# Tuning a minibinder against an ASCH domain protein

The starting design was a 79-residue minibinder with four helices, set against a largely loop-built surface of an ASCH domain-containing protein from Alphaproteobacteria. Every structure and every effect on binding described here came from computation rather than experiment.

Target sequence: MNGMASGETQRAVAARDAEKALLVSIHSHYARLILSGEKRVELRRRFDSEAAGSRMLIYATSPTAAVVGHVVIDNVECLSTDEIWRLYGKDAAISAEDFRSYFAGVEDGCAVLLSNPKTYKEPVPLQDLRSTHGLTAPQSYIFLRDAHRELIAHEQD

Starting binder: NEREEAERRFLAALKEVKERNPALAKISPEQFQDFVDILPPGELADVKRFAGDPAKLRELAERMMQETADYWISIIANQ

Predicted starting complex, target first:
């Protein structure tokens, strides 16, 4: 068993290899605002709180249709929609009308807190996502697996 | 409410796209509803913006289904 050959080093490597990353579909407009640092909160009706601390790779949807950068998810706070607006409305870069429309008929939602935006010099287009990484645009988001380690390392610096 | 009406029109557009693609024949109304229920805010805003223009809503539905094609194929394969 290869892991025993370098006990402490193997655990450290395994911890880094097990580091969580997500691929998240985001409208091109909001993706630009996230990567500029203007939008520090992403809003979802549902989002897995286990994503906290993960790297979030941003798939900017059509017409961009590419992974354009990443951020870090600092935390996921699932709260009443009134509390989300009060606490995070300014950081979500969304109009009050669009906020109300998105959450209409829903009592609770999730605020995904973001930091450390990195815009890629070489976006990964959907064609390459499919052919090289065995992925397509997620319907909302997916957790990435070890098989996707090269995508996760893209322009990591 | 306004969001629900826009979503209903988008579901109709998804159904039209499905009818033109025999590979998608087994997708149920519940699966279309699940797809819509977890749309990100920007995509939902586009659905709302185009709800009054059936041709643009159909184009949007086609684009979203094509982008997420492996999702739909996976659903069909598990039936």

Helix 1 of the binder lay by the target's Arg45 and Tyr102, while helix 2 rested on the target's Gln139. Helix 3 reached from Tyr102 to His27 and Thr61 of the target. Helix 4 ran along the target's Arg130, Thr136 and Ala137, with the binder's Glu67 at the center of a hydrogen bond network. Each round made one mutation in the current lead, the best binder up to that point, and was judged against it.

## 1. Glutamate 7 to tryptophan

Glu7, in the binder's first helix, formed a salt bridge with the target's Arg45. Should the binder carry tryptophan here, the prediction went, its affinity would fall sharply.

The variant had no reliable placement on the target and was dropped. Losing the negative charge, adding a bulky ring, or both may have been responsible.

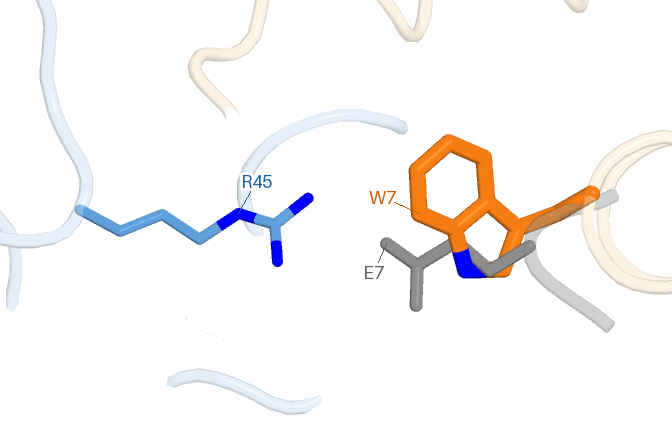
Glutamate 7 to tryptophan, overlaid on the earlier pose, with the old side chain in gray, the new one in orange and the target's Arg45 in blue. In every panel, a dashed line is a polar contact in that particular model; the text counts only contacts that most of the models share.

## 2. Leucine 44 to methionine

Leu44, in binder helix 3, leaned against the target's Tyr102. With methionine in its place, predicted binding improved greatly, and the variant became the current lead.

Met44 met the same ring, and its flexible, unbranched chain may have fitted more comfortably. The contacts did not explain so large a gain, though: the binder's Arg3 and Lys48 lost their packing against the target's Tyr102 and Ser101, respectively, and its Phe35 lost a backbone hydrogen bond to the target's Gln139.

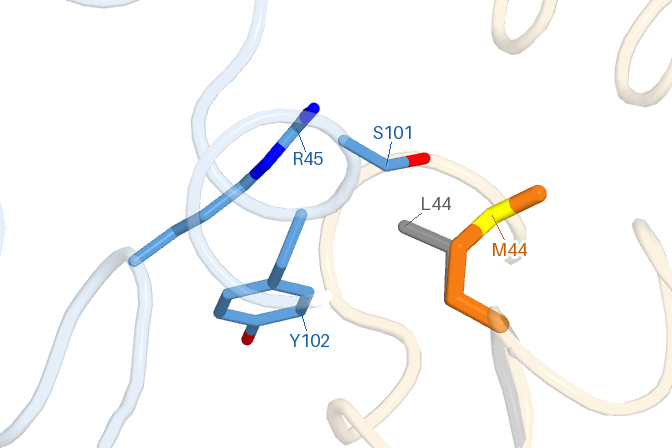
Leucine 44 to methionine, with the target's Arg45, Ser101 and Tyr102.

## 3. Aspartate 70 to valine

On binder helix 4, Asp70 sat against the target's Thr136. The valine variant's computed affinity decreased steeply, and the lead kept its aspartate.

No convincing bound arrangement emerged. Valine cannot hydrogen bond through its side chain and is a modest helix former, either of which could have hurt beside this polar loop residue.

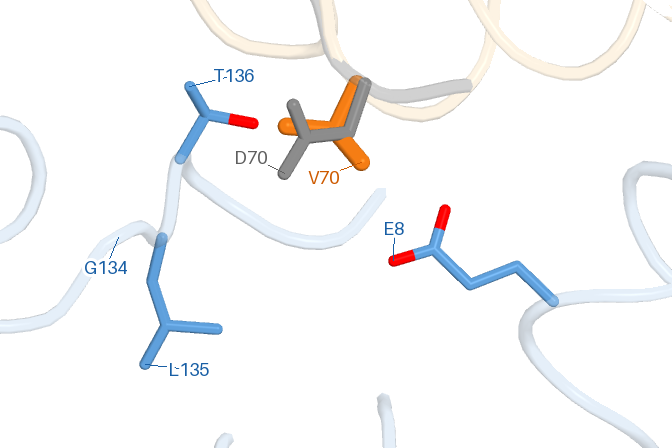
Aspartate 70 to valine, overlaid on the earlier pose near the target's Gly134, Leu135 and Thr136.

## 4. Arginine 63 to serine

Arg63, also in binder helix 4, lay against the target's Ser62 in the current lead. The modelling indicated that serine likely disfavored complex formation, by a clear though not drastic margin.

The binder's new Ser63 made no lasting contact with the target, probably because it was too short to span the gap. Arginine stayed.

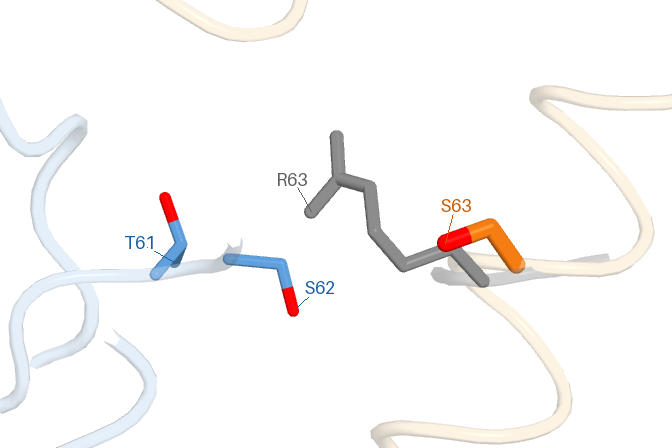
Arginine 63 to serine, beside the target's Thr61 and Ser62.

## 5. Threonine 68 to phenylalanine

The binder's Thr68, in helix 4, nestled against the target's Ala137 and Gln139. Once it became phenylalanine, the modelled interaction was preserved at about the level of the current lead, which stayed in place.

The ring kept both neighbors and also reached the target's Pro138, while the binder's Phe35 regained its backbone hydrogen bond to the target's Gln139. The site apparently had room for a large nonpolar group but offered no net reward for it.

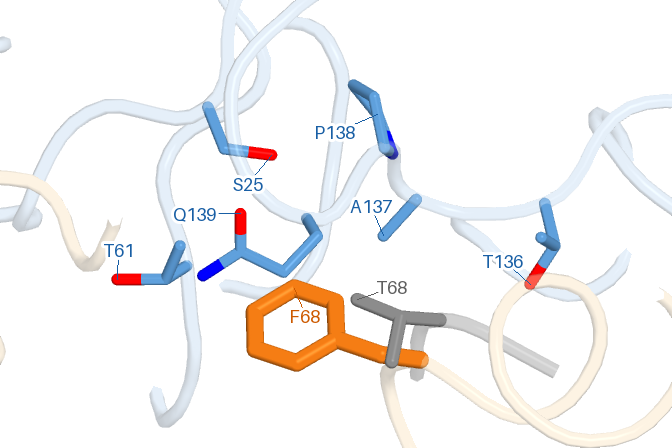
Threonine 68 to phenylalanine, with the target's loop from Thr136 to Gln139.

## 6. Glutamate 7 to glutamine

In the current lead, Glu7 of helix 1 only grazed the target's Arg45. Upon mutation to glutamine, the complex was predicted to form far less readily.

The variant could not be positioned with confidence and was set aside. Glutamine is close to glutamate in size but neutral, so together with the tryptophan result this pointed to charge. The acid may have offset repulsion between the binder's Arg3 and the target's Arg45.

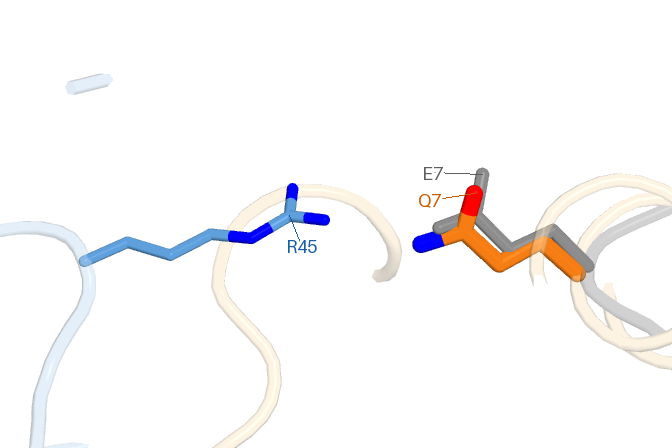
Glutamate 7 to glutamine, overlaid on the earlier pose beside the target's Arg45.

## 7. Glycine 42 to tyrosine

Gly42, near the start of binder helix 3, lightly brushed the target's His27 and Tyr30. Should tyrosine take its place, affinity was expected to drop a long way.

The model gave no dependable complex, and glycine was retained. The helix probably passed too close to the target here to admit an aromatic ring.

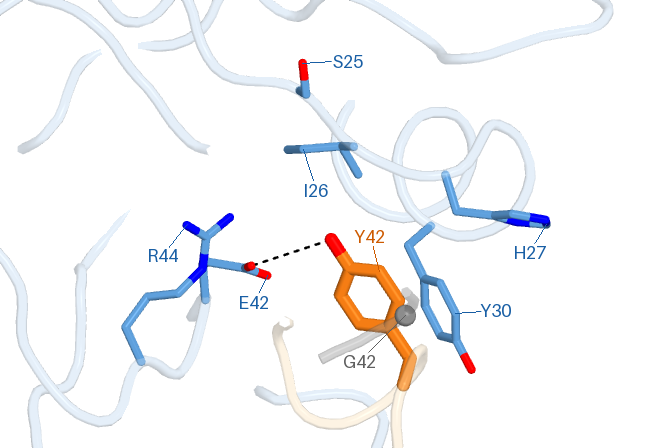
Glycine 42 to tyrosine, among the target's His27, Tyr30, Glu42 and Arg44.

## 8. Glutamine 31 to valine

Gln31, in binder helix 2, had no consistent contact with the target. With valine there, computed binding held roughly steady, and the mutation was not carried forward.

Val31 also stayed clear of the target, which likely explained the tolerance. Elsewhere, the binder's Phe35 gained a backbone hydrogen bond to the target's Gln139 and its Glu67 met the target's Leu126, without evident benefit.

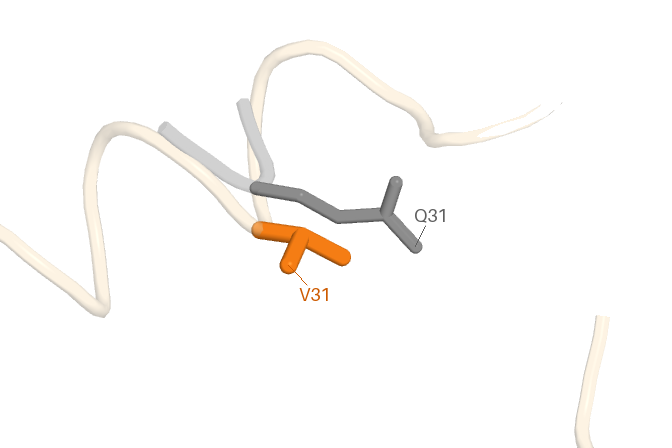
Glutamine 31 to valine, with no target residue near enough to be drawn.

## 9. Glutamate 43 to arginine

Glu43, in binder helix 3, pressed against the target's His27 and Thr61 and hydrogen bonded to the latter. The arginine variant's predicted affinity decreased greatly, so glutamate remained.

Arg43 still touched the target's Thr61, but the hydrogen bond and the His27 contact were gone, and the binder's Thr68 came away from the target's Ala137. A longer, positive hydrogen bond donor seemed a poor substitute for an acceptor here.

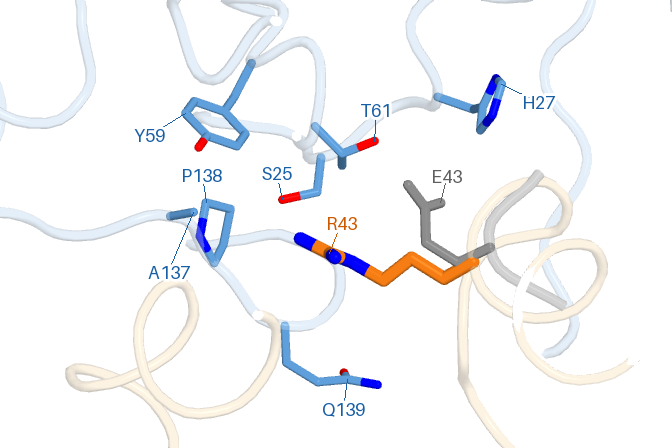
Glutamate 43 to arginine, with the target's His27, Tyr59, Thr61 and Ala137.

## 10. Tyrosine 71 to leucine

The binder's Tyr71, in helix 4, rested on the target's Gln139. By the calculation, leucine likely disfavored complex formation, and heavily so.

Leu71 still contacted the same glutamine, so the contacts alone did not account for the loss. A broad, flat ring may cover an amide better than a branched chain does. The lead kept tyrosine.

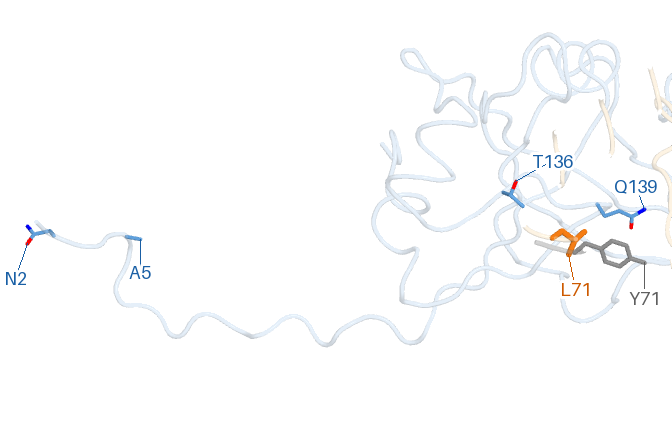
Tyrosine 71 to leucine, near the target's Asn2, Ala5, Thr136 and Gln139.

## 11. Aspartate 37 to glutamate

Asp37, in binder helix 2, was just within reach of the target's Arg45 and Arg46. Once it was lengthened to glutamate, the predicted interaction remained about as strong, and the lead did not change.

Glu37 nevertheless formed salt bridges with both arginines. The cost of shedding water and immobilizing flexible side chains may have cancelled their benefit.

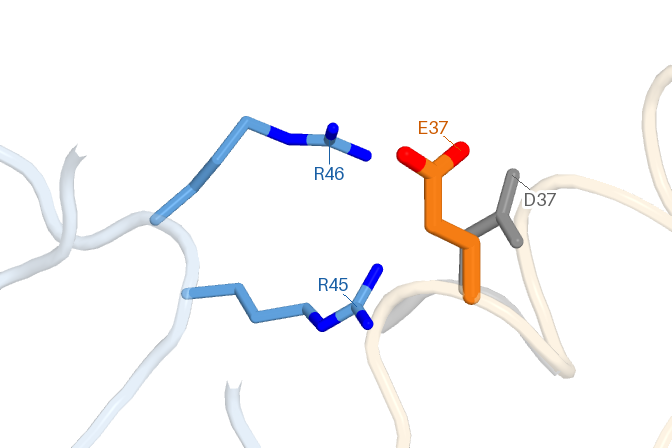
Aspartate 37 to glutamate, beside the target's Arg45 and Arg46.

## 12. Leucine 39 to tyrosine

Leu39, in the loop between binder helices 2 and 3, hydrogen bonded through its backbone to the target's Tyr102. Upon the change to tyrosine, the modelled complex formed much less readily.

The variant's placement was uncertain, and it went no further. Since tyrosine offers the same backbone atoms, the leucine side chain may have mattered for holding the loop in shape or fitting a tight space.

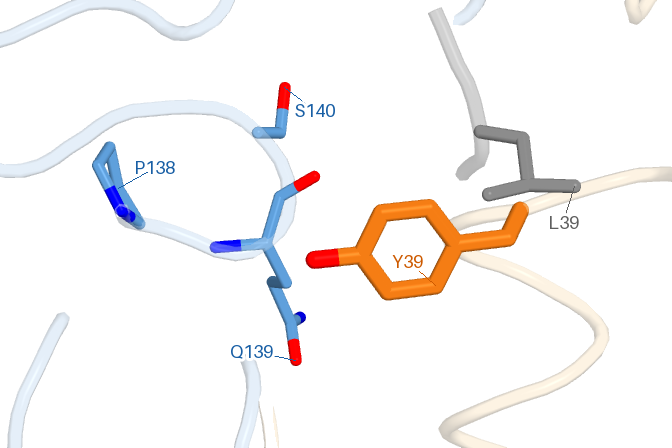
Leucine 39 to tyrosine, overlaid on the earlier pose near the target's Pro138, Gln139 and Ser140.

## 13. Threonine 68 to serine

Thr68 of binder helix 4 still lay against the target's Ala137 and Gln139. Should the binder carry serine instead, its affinity was predicted to fall steeply.

No trustworthy binding mode was found, and threonine stayed. Serine keeps the hydroxyl but lacks the methyl group. Given that phenylalanine was tolerated, nonpolar contact looked like the requirement.

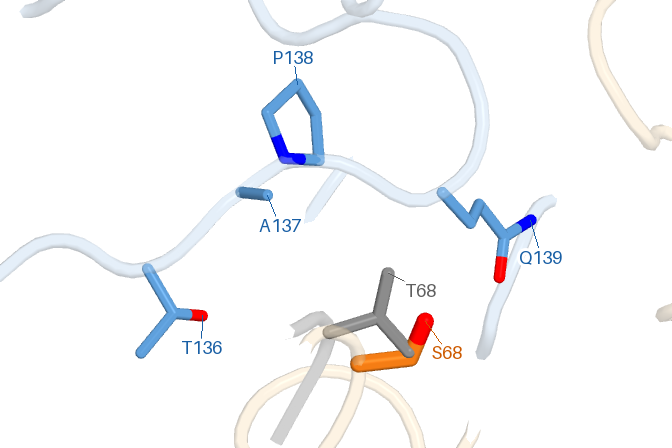
Threonine 68 to serine, overlaid on the earlier pose along the target's Thr136 to Gln139.

## 14. Glutamine 66 to glutamate

Gln66, in binder helix 4, made a backbone hydrogen bond to the target's Arg130. With glutamate, modelled binding improved by a wide margin. This variant, which also carried Met44, became the current lead.

Glu66 kept the backbone bond and added a salt bridge to the same arginine. That partner was already held in place, which may be why this charge pair helped where those at binder position 37 had not.

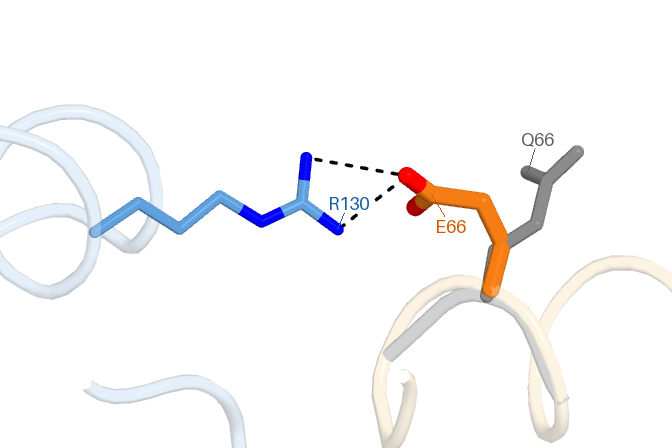
Glutamine 66 to glutamate, beside the target's Arg130.

## 15. Threonine 68 to asparagine

In the new lead, Thr68 of helix 4 sat against the target's Ala137. The asparagine variant's computed affinity decreased sharply, and it was discarded.

Asn68 traded that packing for a hydrogen bond to the backbone of the target's Gln139. Among other shifts, the binder's Glu7 regained its salt bridge with the target's Arg45, but its Lys48 lost one with the target's Glu97 and its Asp70 lost a hydrogen bond to the target's Thr136. A polar bond apparently could not replace nonpolar contact at position 68.

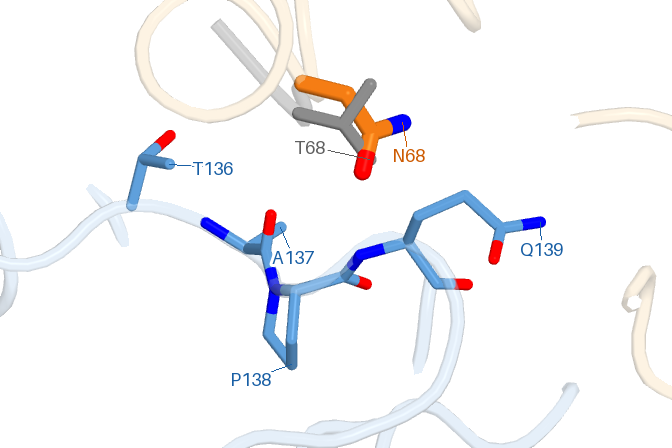
Threonine 68 to asparagine, with the target's Thr136, Ala137, Pro138 and Gln139.

## 16. Threonine 68 to serine, alongside Glu66

The binder's Thr68, still resting on the target's Ala137, was next shortened to serine. According to the prediction, this likely disfavored complex formation to a large degree, and the lead stood.

Ser68 only skimmed the target's Ala137, Pro138 and Gln139, and the binder's Asp70 lost its hydrogen bonds to the target's Thr136. Glu66 had not made serine tolerable, suggesting that threonine's methyl group helped seat this stretch of helix 4.

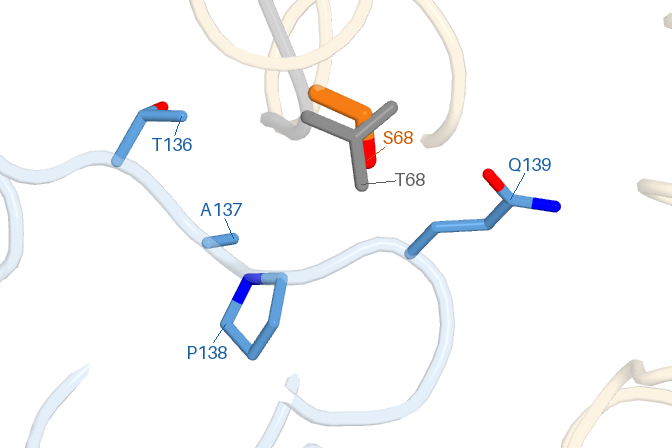
Threonine 68 to serine, next to the target's loop from Thr136 to Gln139.

## 17. Isoleucine 38 to glycine

Ile38, at the end of binder helix 2, leaned on the target's Gln139. Once it became glycine, the computed interaction was clearly strengthened, and the mutation joined Met44 and Glu66 in the current lead.

Gly38 made a backbone hydrogen bond to that glutamine, and the binder's Glu67 settled against the target's Ala137. Removing the side chain may have let the backbone move closer or turn more freely.

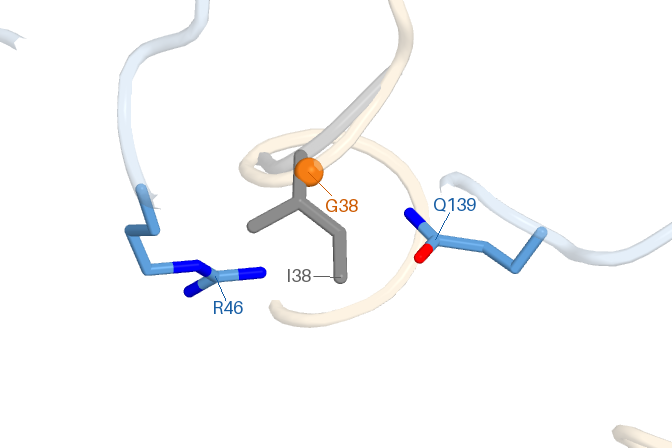
Isoleucine 38 to glycine, with the target's Arg46 and Gln139.

## 18. Phenylalanine 35 to leucine

Phe35, in binder helix 2, both packed against the target's Gln139 and hydrogen bonded to it through the backbone. Upon mutation to leucine, the complex was expected to form far less readily, so phenylalanine stayed.

Leu35 kept both interactions, but the binder's Glu66 lost its salt bridge with the target's Arg130, and its Glu67 lost a backbone hydrogen bond to the target's Ala137. Relief of a repulsion between the binder's Glu2 and the target's Glu97 did not compensate. The ring may have helped position helix 4.

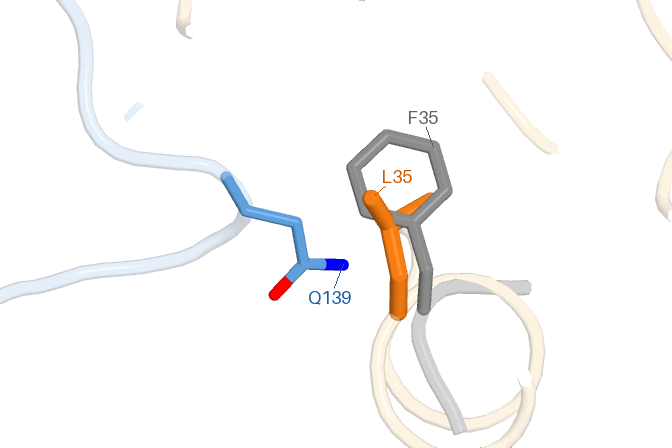
Phenylalanine 35 to leucine, beside the target's Gln139.

## The final design and what this target wants

The best design came from round 17 and combined leucine 44 to methionine, glutamine 66 to glutamate and isoleucine 38 to glycine. It was predicted to bind far better than the start, with a confidently modelled interface.

Final binder: NEREEAERRFLAALKEVKERNPALAKISPEQFQDFVDGLPPGEMADVKRFAGDPAKLRELAERMMEETADYWISIIANQ

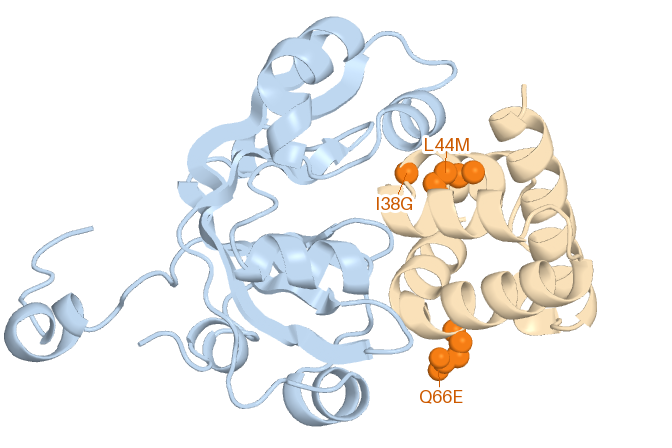
The whole final complex, with the target in pale blue, the binder in pale orange and the side chains that differ from the start as orange spheres.

The predictions favored a close fit around the target's loop from Thr136 to Gln139. On the binder, that meant aromatic rings at 35 and 71, glycine at 38, aspartate at 70 and some nonpolar surface at 68, from threonine or phenylalanine. The binder's Glu67 tied this loop to the target's Tyr59 and Ser62, although it was never varied.

They also favored glutamate at binder positions 7, 43 and 66, facing the target's Arg45, Thr61 and Arg130, respectively. Methionine was preferred to leucine at binder position 44, even though its contact with the target's Tyr102 did not persist in the final model, and arginine to serine at 63. Positions 31 and 37 tolerated the mutations tried.

The predictions argued against putting tyrosine in place of the binder's Leu39 or Gly42, neutralizing or reversing its key acids, trimming its interface aromatics to leucine, and using a small polar side chain at 68.